User: What is the target, and where does the binder sit?

Reply: The target is flagellar protein FlbD from Microbacterium, possibly one domain of it. A helical, 69-residue minibinder lies against a largely hydrophobic helix and a neighbouring patch of mixed polarity. All structures and binding effects here are a prediction model's presumably reasonable guesses, not measurements.

User: The target sequence is: MITVTRLDHTRFAVNPDLVERIQESPDTTLHMIDGHVYVISESMDAVIDLIVTYRARVLSAAQAMTGVPITGESVDGRAEV

The starting binder is: SRKFVETYKRVFEENGISSENAEKLAEALVSIDLKEHRKGGKAFFNLSEEEQLRVFERQAKIDVAMMQQ

This is the structural model for those sequences.
Amino acid sequence: MITVTRLDHTRFAVNPDLVERIQESPDTTLHMIDGHVYVISESMDAVIDLIVTYRARVLSAAQAMTGVPITGESVDGRAEV
Amino acid sequence: SRKFVETYKRVFEENGISSENAEKLAEALVSIDLKEHRKGGKAFFNLSEEEQLRVFERQAKIDVAMMQQ
Repeated sequence: MITVTRLDHTRFAVNPDLVERIQESPDTTLHMIDGHVYVISESMDAVIDLIVTYRARVLSAAQAMTGVPITGESVDGRAEV
Repeated sequence: SRKFVETYKRVFEENGISSENAEKLAEALVSIDLKEHRKGGKAFFNLSEEEQLRVFERQAKIDVAMMQQ
């Protein structure tokens, strides 16, 4: 879940994995895979940062749980060395 | 949930992750992602099975891209 802000300044949580697309015209809208549309005050770039931070936390948790080497490297398959 | 693990595992293997590590990561990631989907109420669970599998496939591709950065 990430937390975003409505134009009336109230906050709500959204599951970023269910966001199909982000549009800025000029307000940012989140288009959900189920058809819901949310208008939010964060910029598109700010939302992308929230989503990237969220996935990074999920990946780090999974790698800590499994002991599988995580990448500071962009090379697939190398982690087995 | 085994079908979600297989989807993640397949994407990871296609991108050069060993079958053993792909299995371990896929199981952990699916467990975490399902917990997050439950926090969203019924939104994910009201999707068809085909739509649910596409969500997990997209998640796995994003994870690969992030691991490659």

What does Y8L/Q68R do?

Reply: It is predicted to be tolerated, ranking about level with the start. Leucine lacks the hydroxyl with which binder Y8 hydrogen-bonds to target R55, though binder Q59 now meets that arginine. Binder Q68 only grazes the target, and R68 finds no lasting partner. The start remains the running best.

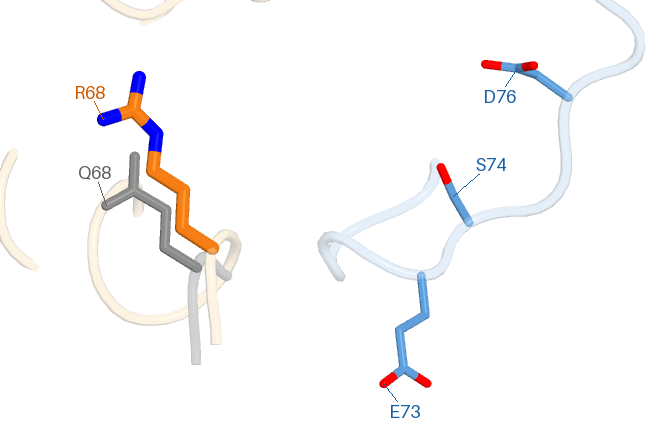
Q68R near target E73, S74 and D76, with the old side chain gray, the new one orange and target residues blue. Dashes in these pictures mark polar contacts in a single prediction; the description keeps to bonds found in a majority of the models.

User: What about I32V/I62K?

Reply: Predicted affinity falls. Binder I32, in helix 2, spans target V58, A61, A62 and M65, whereas the shorter valine keeps only V58. Lost hydrophobic coverage is a plausible cause, although the lysine, which skims target P16, may contribute.

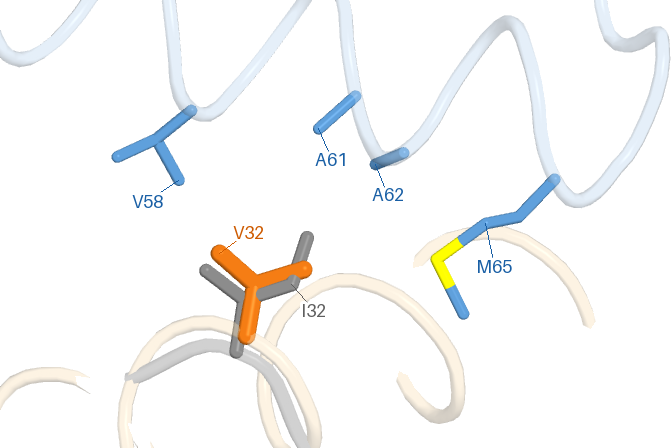
I32V with target V58, A61, A62 and M65.

User: And V55A/D63S, in helix 4?

Reply: The ranking is essentially unchanged. Alanine gives up binder V55's contact with target L18. Serine replaces the salt bridge to target R55 with a hydrogen bond and stays against target L59, so a small polar group may suffice.

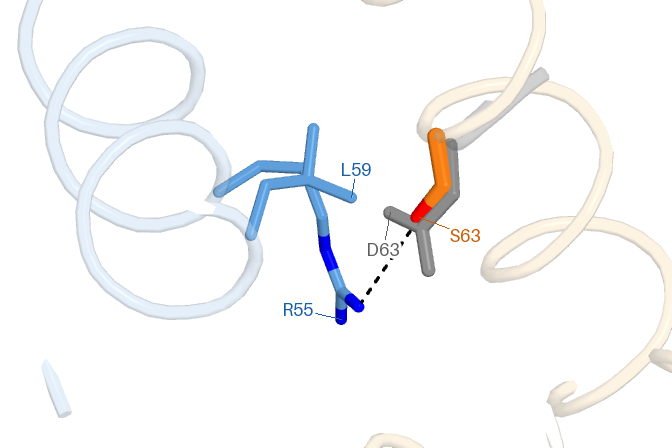
D63S with target R55 and L59.

User: How does E36D/L47F fare?

Reply: It ranks lower. The shorter aspartate loses binder E36's hydrogen bond to the target M1 backbone, bonding to target Y54 instead. In a binder loop, phenylalanine trades target I33 for L18 and D34. Either mutation could be responsible.

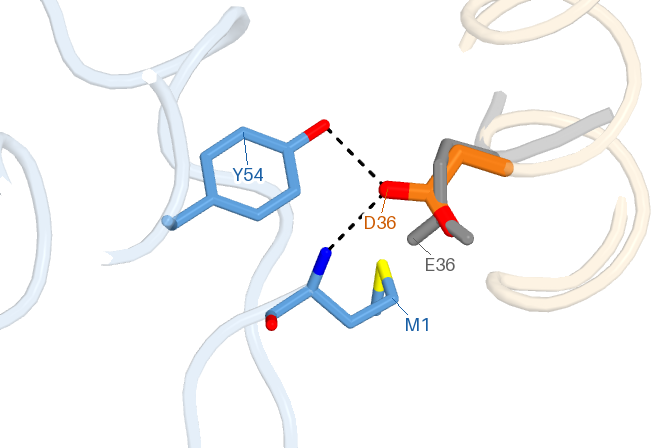
E36D with target M1 and Y54.

User: What if the pair is K24P/E36D?

Reply: This is expected to reduce affinity. Aspartate again misses the target M1 backbone, suggesting that glutamate's reach matters. However, proline also loses target V68 while keeping T66, and may strain binder helix 2.

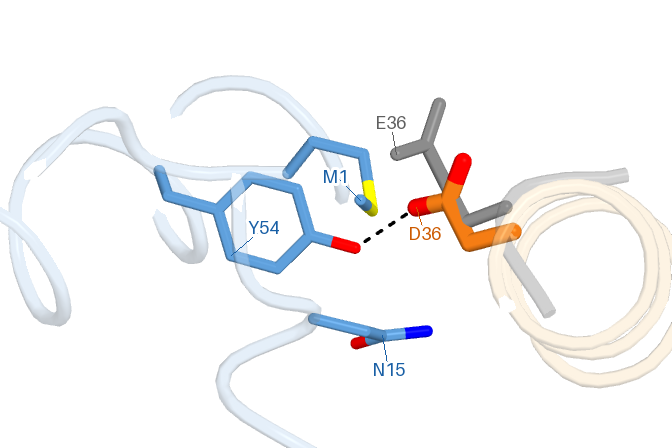
E36D with target M1, N15 and Y54.

User: What happens with V55K/D63F?

Reply: It is predicted to be severely damaging. The binder cannot be placed reliably, so its new contacts are unknown. Plausibly, lysine's charge is unwelcome beside target L18, and phenylalanine offers bulk where target R55 had a polar partner.

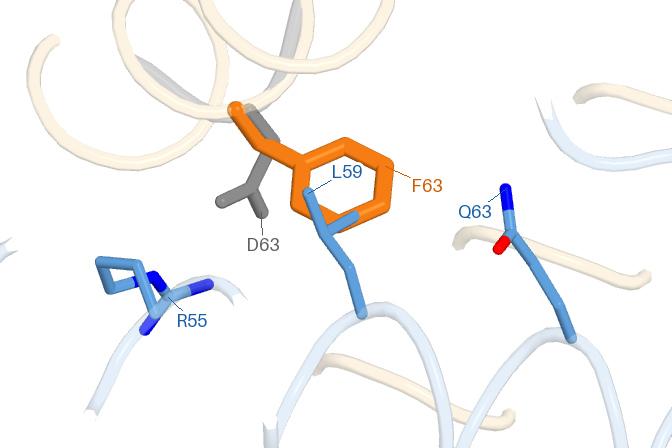
D63F overlaid on the earlier design's pose, with target R55, L59 and Q63.

User: And K39E/Q68R?

Reply: The pair ranks lower. Binder K39 rests against target M1, while neither new residue makes a stable contact. Since Q68R also appears in a tolerated pair, suspicion falls on glutamate replacing lysine's long, positively charged side chain.

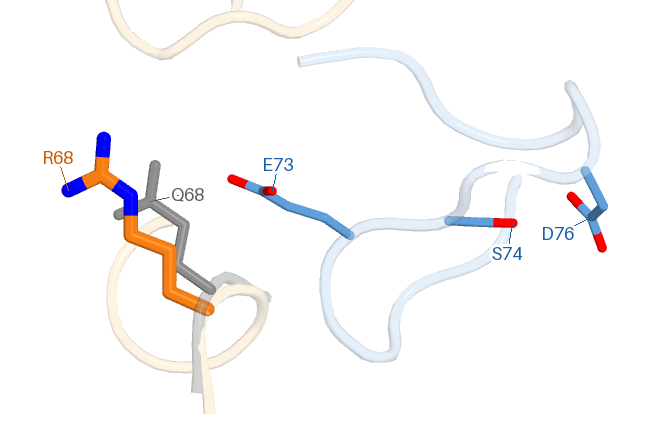
Q68R with target E73, S74 and D76.

User: What does D33Q/E36R do?

Reply: Predicted affinity falls. Glutamine removes binder D33's salt bridge to target R55, along with its like-charge approach to target D17. Arginine still lies against target Y54 but lacks the bond to the M1 backbone. Binder I32 also loses target V58.

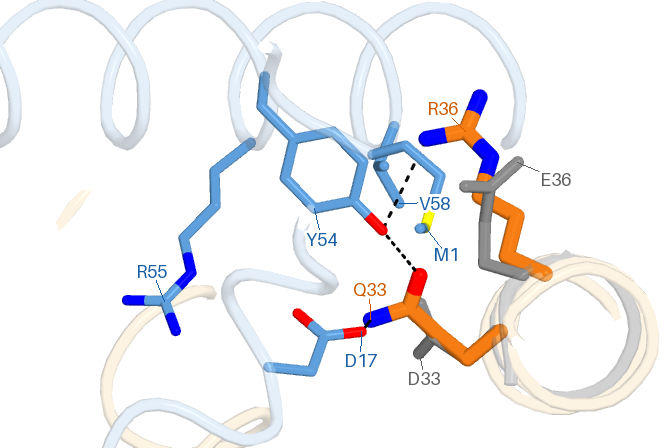
E36R and D33Q with target M1, D17, Y54, R55 and V58.

User: How does D33N/Q68E compare?

Reply: It is predicted to be tolerated, with no clear gain. Asparagine only brushes target D17 and V58, and binder E68 has no steady partner. Losing the salt bridge may be offset by relieving repulsion, which points toward E36R as the previous step's problem.

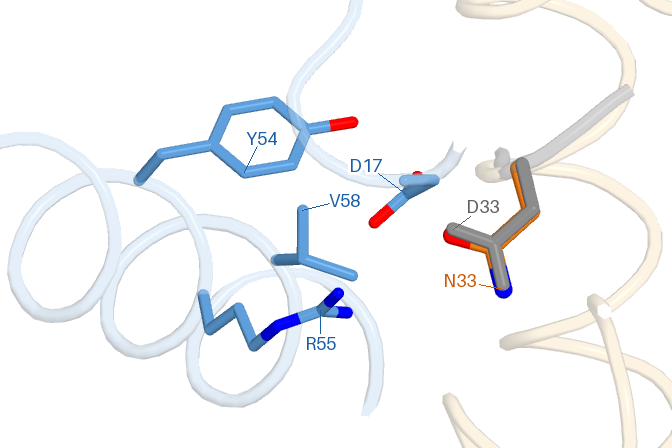
D33N with target D17, Y54, R55 and V58.

User: What about A28T/D63E?

Reply: It ranks far lower, with no dependable binding arrangement. Binder A28 nestles against target A62 and M65, where branched threonine may not fit. Glutamate keeps binder D63's charge, but its extra length could upset the pairing with target R55.

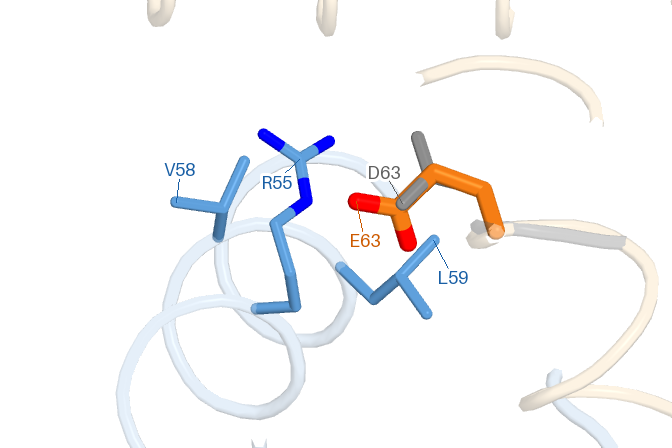
D63E overlaid on the earlier design's pose, with target R55, V58 and L59.

User: And A43S/D63E?

Reply: Predicted affinity falls sharply, and the placement is again uncertain. Binder A43 has only glancing contact with target L18 and D34, making the shared D63E the likelier cause. Preserving charge apparently does not make a mutation safe.

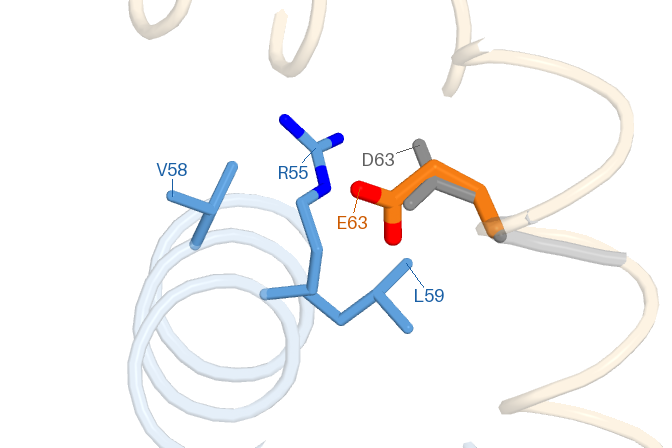
D63E laid onto the earlier design's pose, beside target R55, V58 and L59.

User: What comes of S18K/Q59H?

Reply: It is predicted to be damaging. Histidine keeps binder Q59's contact with target D17 and adds a hydrogen bond to its backbone. Lysine, at a previously unengaged loop position, skims target V81. These contacts do not explain the decline.

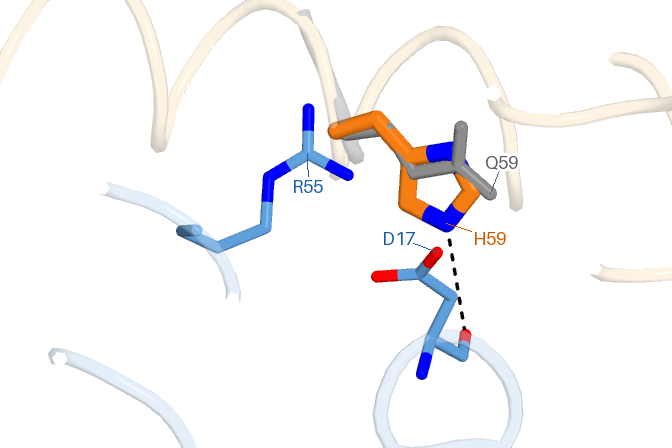
Q59H with target D17 and R55.

User: How does G40A/Q68N fare?

Reply: It ranks higher and becomes the running best. Alanine extends glycine's faint contact with target M1 to N15 and L18, while binder N68 has no regular partner. Binder E36 gains a backbone hydrogen bond with target N15, though binder V55 and M67 lose target L18 and L59, respectively. Alanine may stabilize helix 2, but its contribution is not isolated.

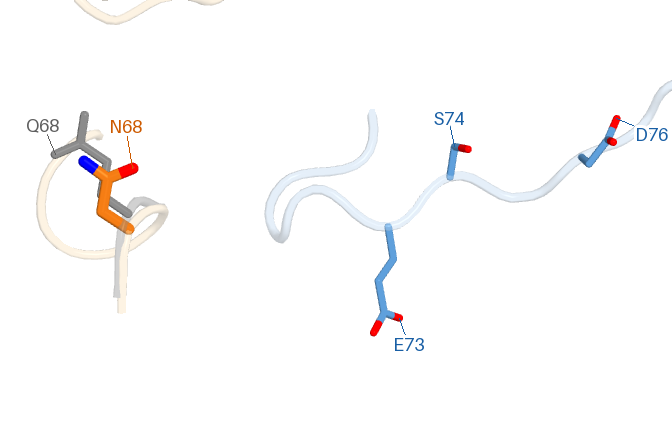
Q68N with target E73, S74 and D76.

User: What does K39R/A43M do on that background?

Reply: It is expected to enhance affinity, and both mutations carry forward. Arginine preserves the contact with target M1. In helix 3, where alanine scarcely reaches the target, methionine lies across target L18, M32, I33 and D34. Filling that patch may explain the gain, despite the loss of binder E36's bond with target N15.

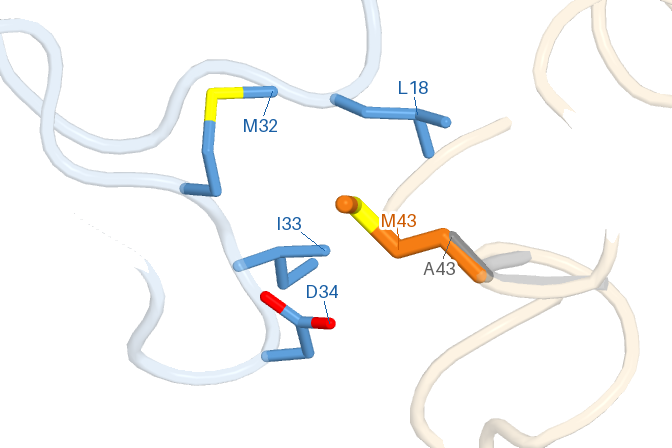
A43M with target L18, M32, I33 and D34.

User: And D33L/E51R?

Reply: Predicted affinity rises, making this the running best. Leucine gives up the salt bridge to target R55, but removes the repulsion with target D17 and meets hydrophobic V58. Binder R51 hydrogen-bonds to the target I33 backbone, where glutamate had no steady contact. Binder Q59 and I62 also engage target R55. Either mutation, or both, could be helping.

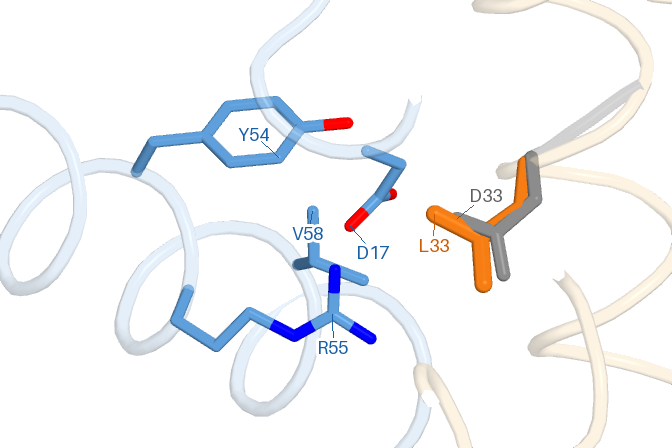
D33L with target D17, Y54, R55 and V58.

User: What happens with A40G/R51E?

Reply: This double reversion ranks lower and is not kept. Glycine retains little of alanine's contact with target M1, and glutamate loses the bond to target I33. Binder R39 and M43 also lose target M1 and I33, respectively. At least one of binder A40 and R51 therefore seems useful.

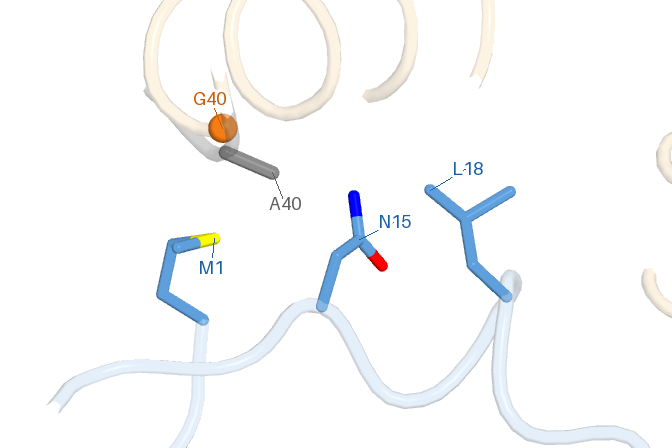
A40G with target M1, N15 and L18.

User: What about F44Q/V55K?

Reply: It is expected to reduce affinity greatly, and no trustworthy placement emerges. Glutamine removes the aromatic ring that binder F44 sets against target L18. V55K has now appeared in two severe drops, so lysine may suit that position poorly, though it is never tested alone.

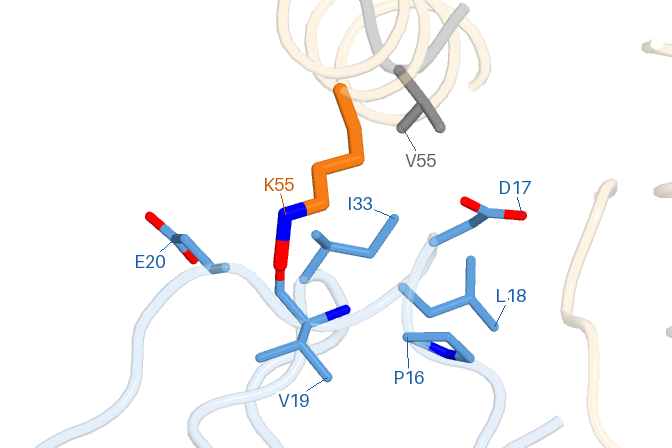
V55K with target P16, D17, L18, V19, E20 and I33.

User: And I32M/I62L?

Reply: Predicted affinity holds about steady, so the running best stays. Methionine keeps target A61, A62 and M65 but loses V58, and leucine maintains the contact with target R55. Binder Y8 loses its hydrogen bond, perhaps balanced by gains such as binder L25 meeting target A62.

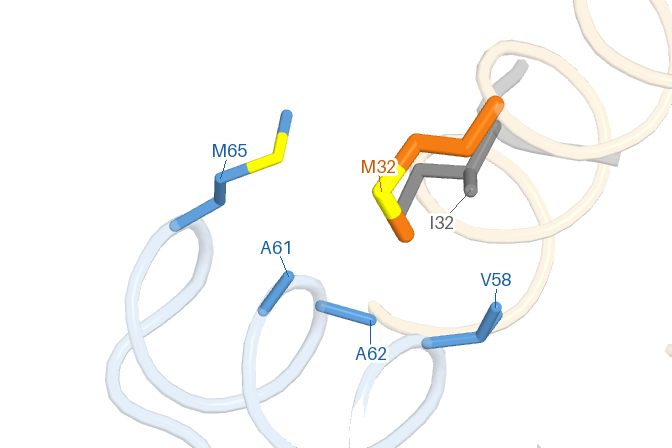
I32M with target V58, A61, A62 and M65.

User: Which design is best overall?

Reply: The one carrying D33L/K39R/G40A/A43M/E51R/Q68N, which ranks far higher than the start and has a confidently predicted interface. Its sequence is: SRKFVETYKRVFEENGISSENAEKLAEALVSILLKEHRRAGKMFFNLSEERQLRVFERQAKIDVAMMNQ

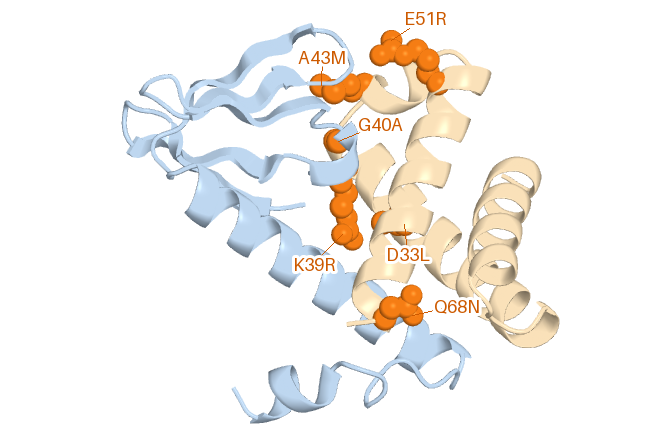
The final complex, with the target pale blue, the binder pale orange and side chains that differ from the start as orange spheres.

User: What does this target want from a binder?

Reply: The predictions favor hydrophobic coverage of the target helix from V58 to M65, supplied by small binder A28 and larger L29, I32 and L33. Around target L18 and I33, they favor substantial nonpolar side chains: binder M43, F44 and L47. Beside target M1, they favor lysine or arginine at binder position 39 and alanine at 40.

The favored polar contacts seem to depend on reach. Binder E36 and R51 bond to the backbone of target M1 and I33, binder H37 bonds to target N15, and a short polar residue at binder position 63, aspartate or serine, partners target R55.

The predictions argue most strongly against glutamate or phenylalanine at binder position 63 and lysine at 55, and more moderately against valine at 32, glutamate at 39, or aspartate or arginine at 36. Because the mutations come in pairs, each of these preferences remains an inference.